This note follows a computational design series against peptide deformylase from Acidaminococcus sp. CAG:542, an enzyme of the family that removes the formyl group from the start of newly made bacterial proteins. All structures and binding outcomes described here are computed predictions; none has been measured.

Target sequence: MIIDAGDGAGIREFVNPVLTDPVGEAVDSEGCLSVPDYEGEVKRAAQITVHFQDRKGDHYRLTADGLLARALQHECDHLEGVLFIDKAISLSAKPREGQE

The starting design is an 85-residue minibinder, which serves as the first reference.

Starting binder sequence: LYNELKRAYNDKTNVIKSLLSDRGKARIKGMSKMQKRNVRRMIRILKKLRKLMKKAKKNKKDKKLLRRIRRLSKRFNFYYFSALF

Structure prediction before any mutation:
């Protein structure tokens, strides 16, 4: 799992990620490579802890918020076959061309 | 509201800086046409956000301006997930 959420660390790699300790809530827009025609408003934990490994198998723990927390929850759902459309509180068809 | 939008804007700026680095450019080379288009839209939205954030810094209580910034911030997030996830 690879995420770059602009938190100052650049591209992060998470091997065998497990999420714990959700705190708070935030609603924001999401899309997905697999669902190009829809945008959704999705409620996620505002803060969450990820337990993961590097490529050497060493264990790490990180408490994330903001875009990183959202991306972690989005990607961990994919590992379970869950898409943002399964959790969205509202969905909109996205106009294909000319949007800004 | 302003402080929340400013933090989100800083994160988005860092995402684009990373995508424009040598490692990021190599990643973009492997993307589909749709993904590359969505990255270009992220960059375009960030340019608009930069201009609006400058205005908001001068008037942090302008609710109409902050709502416009929030709408663009949400559109950036859509393209971010659509291009990268």
């Amino acid at each position: 799992m690879i995420i770059d959420a602009g938190d100052g660390a650049g591209i992060r790699e998470f091997v065998n990620p497990v999420l714990t300790d959700p705190v708070g809530e935030a609603v924001d827009s999401e899309g997905c490579l697999s669902v190009p025609d829809y945008e959704g408003e999705v409620k996620r934990a505002a803060q969450i802890t990820v337990h993961f490994q590097d490529r050497k198998g060493d264990h790490y723990r990180l408490t994330a918020d903001g875009l990183l927390a959202r991306a972690l929850q989005h990607e961990c759902d994919h590992l379970e076959g869950v898409l943002f459309i399964d959790k969205a509180i509202s969905l909109s068809a996205k106009p294909r061309e000319g949007q800004e | 509201l302003y402080n929340e939008l400013k933090r989100a804007y800083n994160d988005k700026t860092n995402v684009i800086k990373s995508l424009l680095s040598d490692r990021g450019k190599a990643r973009i080379k492997g993307m589909s046409k749709m993904q590359k288009r969505n990255v270009r839209r992220m960059i375009r939205i960030l340019k608009k956000l930069r201009k609006l954030m400058k205005k908001a810094k001068k008037n942090k209580k302008d609710k109409k301006l902050l709502r416009r910034i929030r709408r663009l911030s949400k559109r950036f997030n859509f393209y971010y997930f659509s291009a990268l996830f």

In its modelled complex, helix 1 of the binder lies by the target's Asp4, Ala5 and Gly6, where Asn14, Val15 and Ser18 make contact. Arg23 on helix 2 rests on the target's Ile11. Helix 3 places Met34 on Pro36, Gln35 on Leu33, and Lys48 in a salt bridge with Glu100. Helix 4 and the tail after it supply Lys74, Arg75, Asn77, Phe78, Tyr80, Phe81 and Phe85, which meet a mixed surface of acidic, basic and nonpolar target residues. Each trial substitutes two binder residues in the current reference.

## Trial 1: M34K and F81M

Against the target, the M34K, F81M form is predicted to perform far worse than the reference, which stays. Met34 sits on the target's Pro36; Lys34 instead comes near Lys94, a like charge. Phe81 covers the target's Glu30, Gly31, Leu67, Arg70, Ala71 and His74, whereas Met81 keeps only Glu30, Gly31 and His74. Lost aromatic surface and charge repulsion probably both contribute, but the pair cannot be separated.

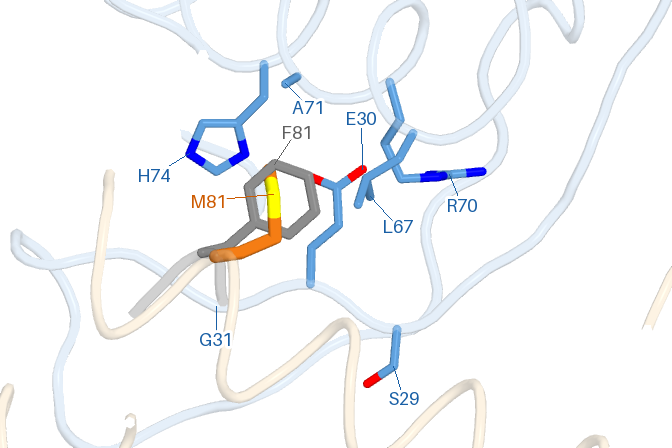
Close-up of F81M, with the old side chain in gray, the new one in orange and target residues including Glu30, Leu67, Ala71 and His74 in blue. These views use one predicted model apiece and draw its polar contacts as dashes; the text counts only contacts that most of the models share.

## Trial 2: R44K and L84N

R44K with L84N is predicted to weaken affinity for the target greatly, and the reference is kept. Arg44, on helix 3, only grazes the target's Glu100, and Lys44 has no lasting contact. Leu84, near the end of helix 4, brushes the target's Leu33; Asn84 brushes Glu75 instead. Nearby, Phe81 loses Leu67 and Phe85 loses Ile3. Swapping a nonpolar side chain for a polar one at 84 may disturb these neighbours, though the contacts do not prove it.

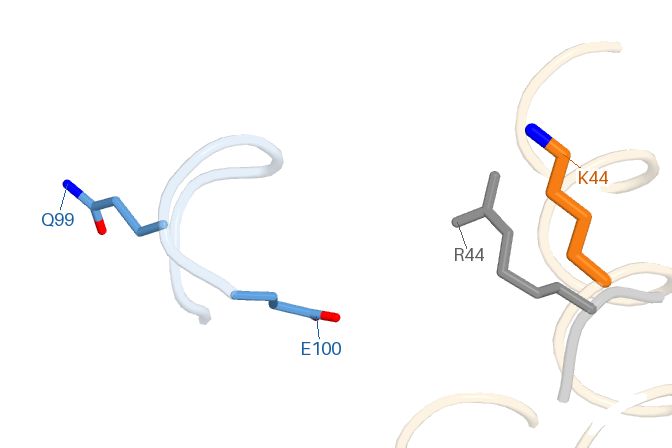
Close-up of R44K beside the target's Gln99 and Glu100.

## Trial 3: K74N and F85L

Together, K74N and F85L may render the binder much less potent at binding the target than the reference, by prediction, so neither is carried forward. Lys74 forms a salt bridge with the target's Glu41; Asn74, which is uncharged, packs on Ser29 instead. Phe85, in the tail, touches Ile3, Ala71, His74 and Glu75, while Leu85 retains only Ala71 and Glu75. The lost charge pairing and the smaller nonpolar surface are both plausible causes.

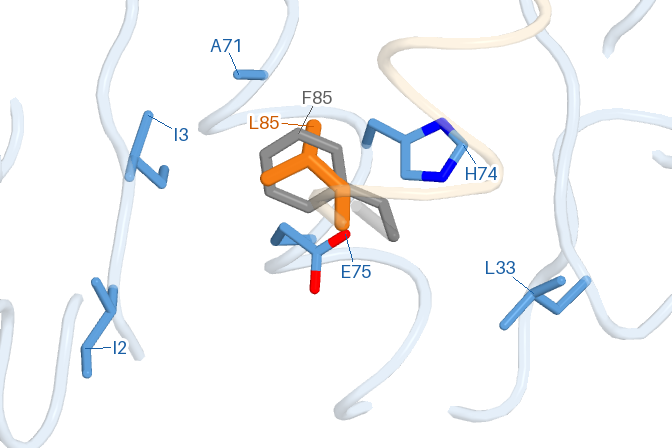
Close-up of F85L among target residues including Ile3, Ala71, His74 and Glu75.

## Trial 4: D11N and R41K

The D11N, R41K pair is predicted to render the binder neither more nor less potent at binding the target, and the reference stands. Asp11, on helix 1, lies at the edge of the target's Ala5 and Gly6; Asn11 settles on Gly6. Arg41, on helix 3, skims the stretch from Arg96 to Gln99, and Lys41 touches only Glu97, lightly. Both positions are peripheral here, and R41K keeps the positive charge, which may be why little changes.

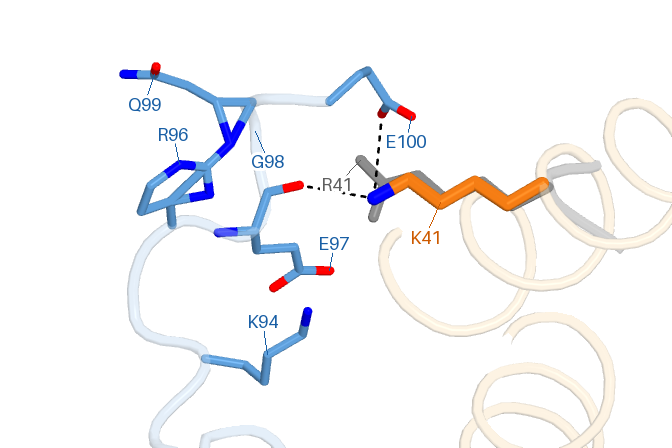
Close-up of R41K near target residues including Glu97, Gly98 and Glu100.

## Trial 5: S82V and A83V

Against the target, the S82V, A83V form is expected to perform worse than the reference, which is retained. Ser82 lightly meets the target's Gly31, Cys32 and Leu33, and Val82 packs on Gly31. Residue 83 only brushes Leu33, as either alanine or valine. Meanwhile the binder's Arg75 moves close to the target's Lys94, a like charge. Bulkier side chains may have forced that shift, but which of the two matters is unknown.

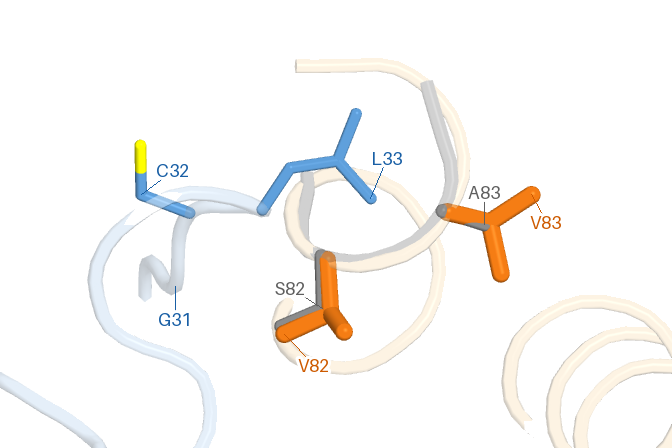
Close-up of S82V and A83V beside the target's Gly31, Cys32 and Leu33.

## Trial 6: N77V and L84F

N77V with L84F is predicted to improve affinity for the target, and both substitutions enter the new reference. Asn77 hydrogen-bonds to the target's Asp28; Val77 cannot, and packs against that residue instead. Phe84 brushes Leu33 much as Leu84 does. Phe78 gains contact with Glu30, while Phe81 gives up Leu67. These mixed changes do not clearly explain the gain.

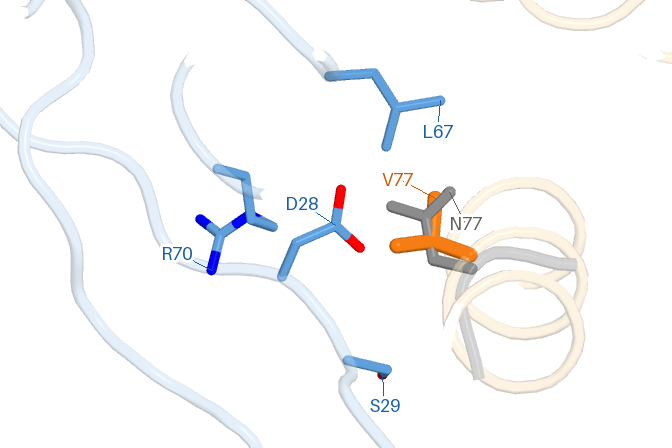
Close-up of N77V near the target's Asp28, Ser29, Leu67 and Arg70.

## Trial 7: D11V and F81I

The D11V, F81I pair may render the binder far less potent at binding the target than the reference, according to the prediction, and is dropped. In the reference, Asp11 packs on the target's Gly6 and Phe81 on Glu30, Gly31, Arg70, Ala71 and His74. The variant's placement is too uncertain for its new contacts to be read. Isoleucine lacks phenylalanine's ring, so poorer filling at 81 is a reasonable suspicion, with D11V as a possible contributor.

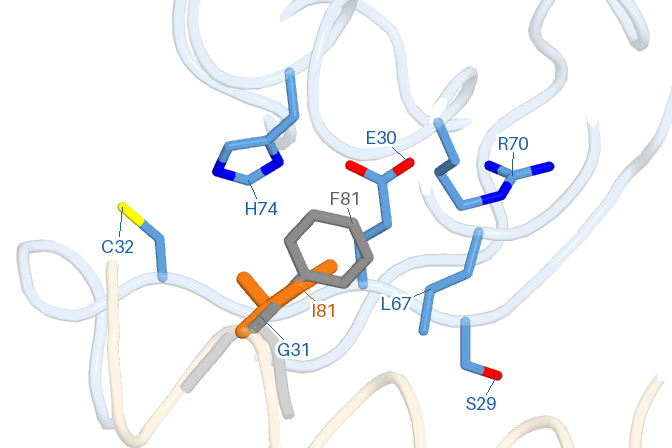
Close-up of F81I, with the variant laid onto the earlier design's pose, near target residues including Glu30, Gly31, Arg70 and His74.

## Trial 8: R70Y and F81W

R70Y and F81W together are predicted to render the binder much less potent at binding the target, leaving the reference in place. The binder's Arg70 has no lasting target contact, whereas Phe81 is buried among Glu30, Gly31, Arg70, Ala71 and His74 of the target. Again the modelled placement is not dependable. Tryptophan is aromatic but larger than phenylalanine, so it may be too big for this site.

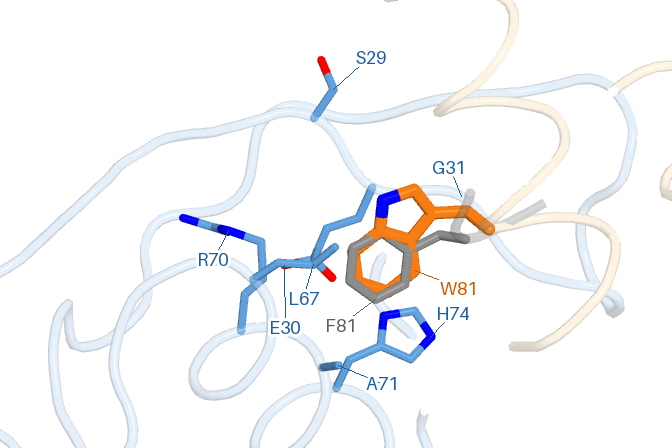
Close-up of F81W among target residues including Glu30, Arg70, Ala71 and His74.

## Trial 9: Q35L and F85M

Against the target, the Q35L, F85M form is predicted to perform worse than the reference, which remains. Residue 35 packs on the target's Leu33 as either glutamine or leucine. Phe85 touches Ile3, Ala71 and Glu75; Met85 keeps Ile3 and Glu75 but exchanges Ala71 for His74. Phe81 also regains Leu67. With contacts so well preserved, the loss is not obvious from them, though the missing ring at 85 may play a part.

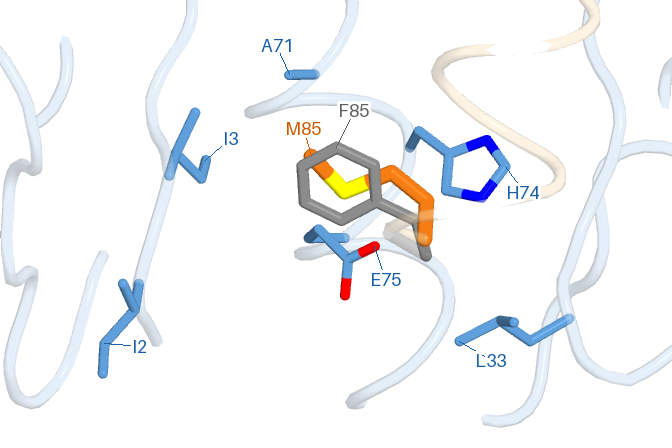
Close-up of F85M near target residues including Ile3, Ala71, His74 and Glu75.

## Trial 10: K51R and F78S

The prediction for K51R with F78S is improved affinity for the target, and both become part of the reference. Residue 51 has no lasting target contact before or after. Phe78 lies across the target's Glu30, Gly31, Glu39 and Lys94; Ser78 makes a smaller contact with Glu39, including a hydrogen bond. Arg75 now packs on Pro95, and Ser82 hydrogen-bonds to Lys94. A small polar side chain probably suits these charged neighbours better than a large nonpolar one.

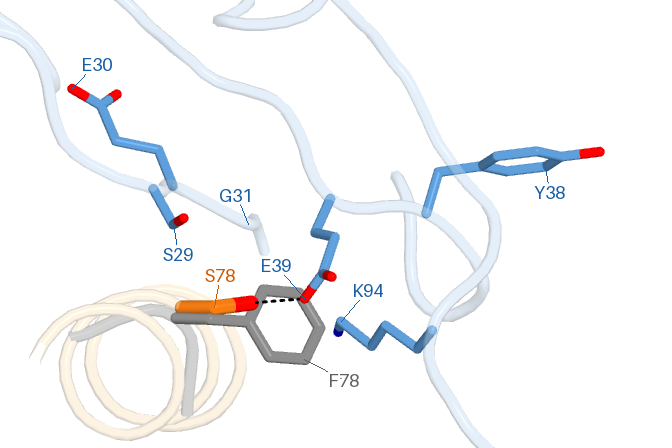
Close-up of F78S near target residues including Glu30, Gly31, Glu39 and Lys94.

## Trial 11: D11E and Y80F

The D11E, Y80F pair may render the binder about as potent as the reference at binding the target, by prediction, and is not carried forward. Glu11 comes near the target's Asp65, a like charge, but hydrogen-bonds to the backbone of Leu67. Phe80 still packs on Leu67, yet without tyrosine's hydroxyl it loses the hydrogen bond to the backbone of Asp4. These gains and losses may roughly cancel.

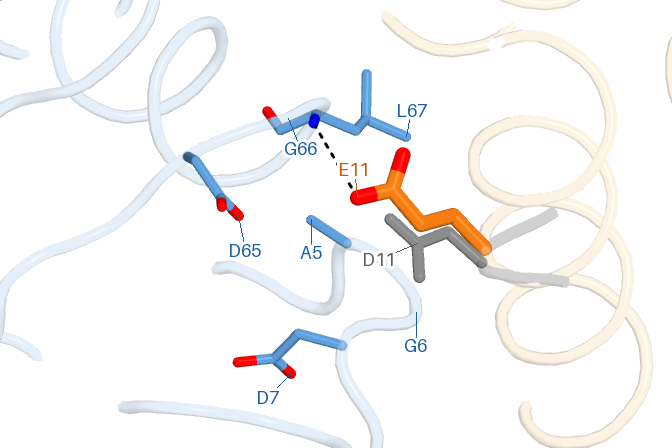
Close-up of D11E near target residues including Gly6, Asp65 and Leu67.

## Trial 12: R27F and F81M

R27F with F81M is predicted to render the binder far less potent at binding the target, so the reference holds. Arg27, on helix 2, skims the target's Ile2, Asp4 and Ile11; Phe27 makes no steady contact. Met81 again holds Glu30, Gly31 and His74 but loses Arg70 and Ala71. Val77 gains Leu67, which does not compensate. The flexible, ring-free methionine is a likely factor, though R27F may add to the loss.

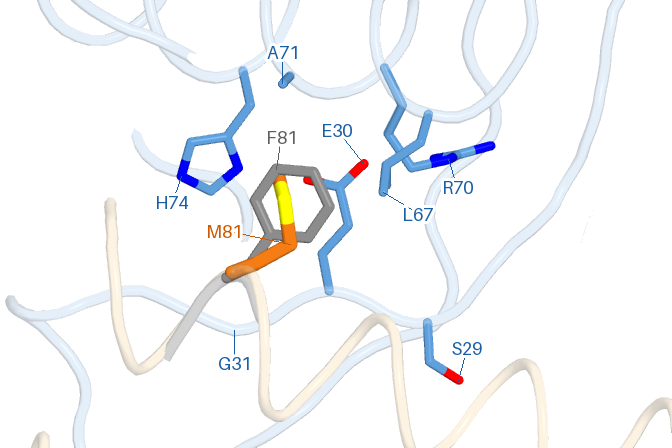
Close-up of F81M in the current reference, near target residues including Glu30, Arg70, Ala71 and His74.

## Trial 13: Y80F and A83V

Against the target, the Y80F, A83V form is predicted to perform far worse than the reference, which is unchanged. Phe80 keeps its packing on Leu67 but again loses the hydrogen bond to the backbone of Asp4. Residue 83 brushes Leu33 in both forms. The contacts alone do not account for so large a drop, since Y80F came with no net loss beside D11E. The added bulk of Val83 may matter, alone or in combination.

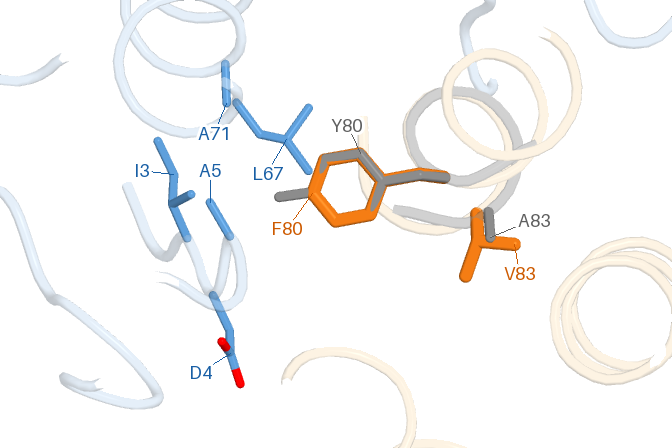
Close-up of Y80F and A83V near target residues including Asp4, Leu67 and Ala71.

## Trial 14: R7Y and S78L

R7Y with S78L is predicted to weaken affinity for the target greatly, and neither is kept. Arg7, on helix 1, has no steady partner, while Tyr7 hydrogen-bonds to the target's Asp65. Leu78 still packs on Glu39 but cannot hydrogen-bond to it as Ser78 does. Arg75 also loses its salt bridge with Glu39 and its packing on Pro95. A nonpolar side chain beside an acidic residue is probably a poor match.

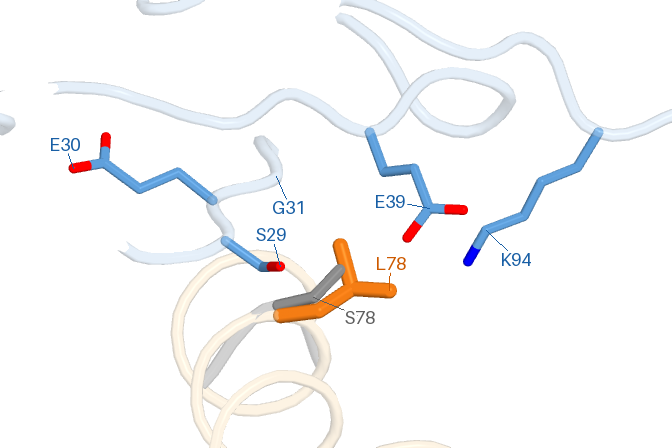
Close-up of S78L near target residues including Glu30, Gly31, Glu39 and Lys94.

## Trial 15: N10L and R41F

The N10L, R41F pair may render the binder less potent at binding the target than the reference, the prediction suggests, and is set aside. Asn10 merely brushes the target's Gly6, and Leu10 has no steady contact. Arg41 now forms a salt bridge with Glu100, which the uncharged Phe41 only grazes. A bulky nonpolar group probably fits poorly beside acidic Glu100, though N10L may share the blame.

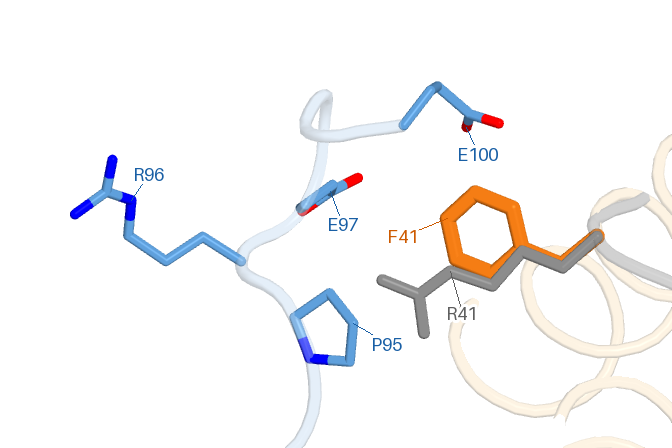
Close-up of R41F near the target's Pro95, Arg96, Glu97 and Glu100.

## Trial 16: R7N and S78D

R7N and S78D together are predicted to render the binder far less potent at binding the target, and the reference stays. Ser78 hydrogen-bonds to the target's Glu39, whereas aspartate would bring a negative charge towards that acidic residue. Repulsion is therefore a likely cause. However, the variant's modelled position is unreliable, and R7N also removes a positive charge from helix 1.

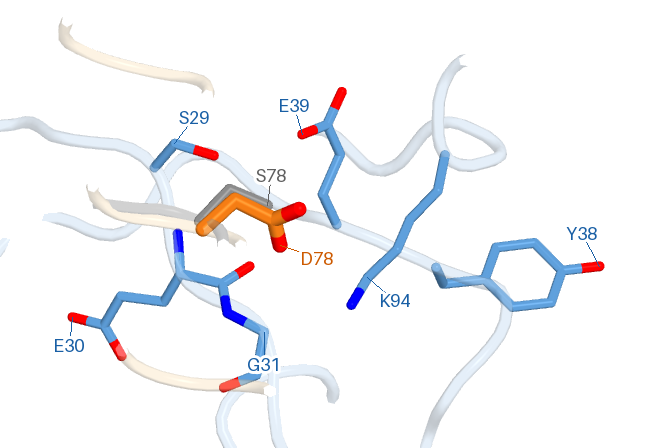
Close-up of S78D near target residues including Glu30, Gly31, Glu39 and Lys94.

## Trial 17: R41G and V77T

Against the target, the R41G, V77T form is predicted to perform better than the reference, and both substitutions are adopted. Gly41 gives up the salt bridge with Glu100, but Ile45 and Arg75 now pack on that residue and Arg40 forms a salt bridge with Glu97. Thr77 stays packed on Asp28, as Val77 was. Removing the large side chain at 41 may let its neighbours approach this acidic stretch, although V77T could also contribute.

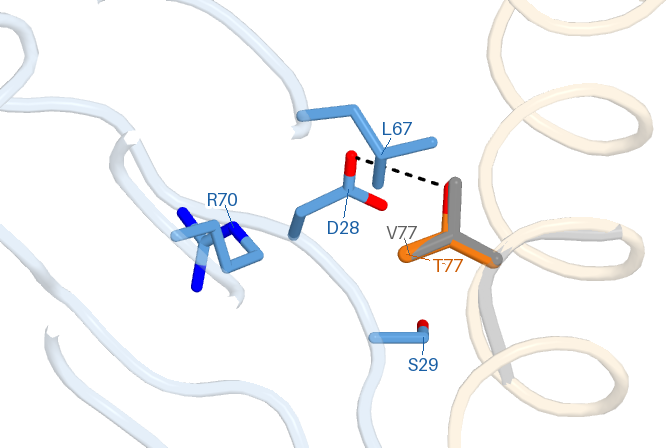
Close-up of V77T near the target's Asp28, Ser29, Leu67 and Arg70.

## The final design

The form from trial 17 is the overall best, predicted to bind far better than the starting design. It carries R41G, K51R, N77T, F78S and L84F.

Final binder sequence: LYNELKRAYNDKTNVIKSLLSDRGKARIKGMSKMQKRNVRGMIRILKKLRRLMKKAKKNKKDKKLLRRIRRLSKRFTSYYFSAFF

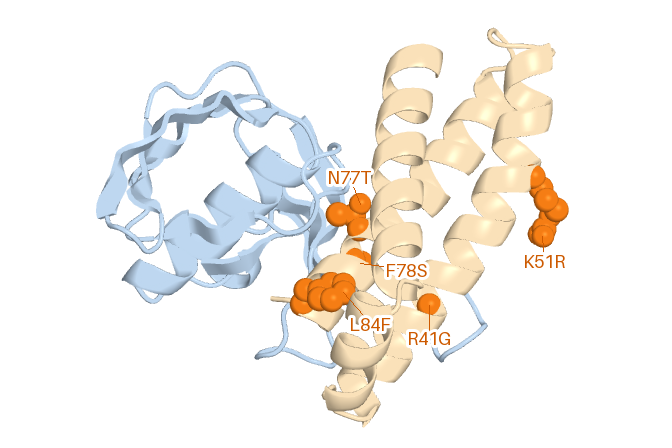
The whole final complex, with the target in pale blue, the binder in pale orange and the side chains that differ from the start as orange spheres.

## What this target wants from a binder

The predictions favor phenylalanine at 81, set among the target's Glu30, Gly31, Arg70, Ala71 and His74. Methionine, isoleucine and tryptophan all coincide with large losses there, though always beside a second substitution. Phenylalanine also looks preferable at 85, against Ile3, Ala71 and Glu75; leucine and methionine both accompany losses.

Position 78 faces Glu39 and appears to want something small, polar and uncharged. Serine does better than phenylalanine, and leucine and aspartate do much worse, again in paired trials. At 77, beside Asp28, valine and then threonine accompany gains, so the original asparagine's hydrogen bond seems dispensable.

The target's acidic residues favor positive partners: in the final model, Lys74 pairs with Glu41, Arg75 with Glu39, Arg40 with Glu97, and Arg44 with both Glu97 and Glu100. Not every such pairing is essential, because glycine at 41 accompanies a gain. Near Lys94, the safer choice is to avoid additional positive charge.

Added bulk at 83 is best avoided, since valine there appears in two losing pairs. Tyr80 is worth keeping for its hydrogen bond to the backbone of Asp4, but the evidence is divided: its replacement by phenylalanine is neutral in one pair and very costly in another. Position 11 tolerates asparagine and glutamate in the pairs tried, while valine there remains doubtful because it was tried only alongside F81I.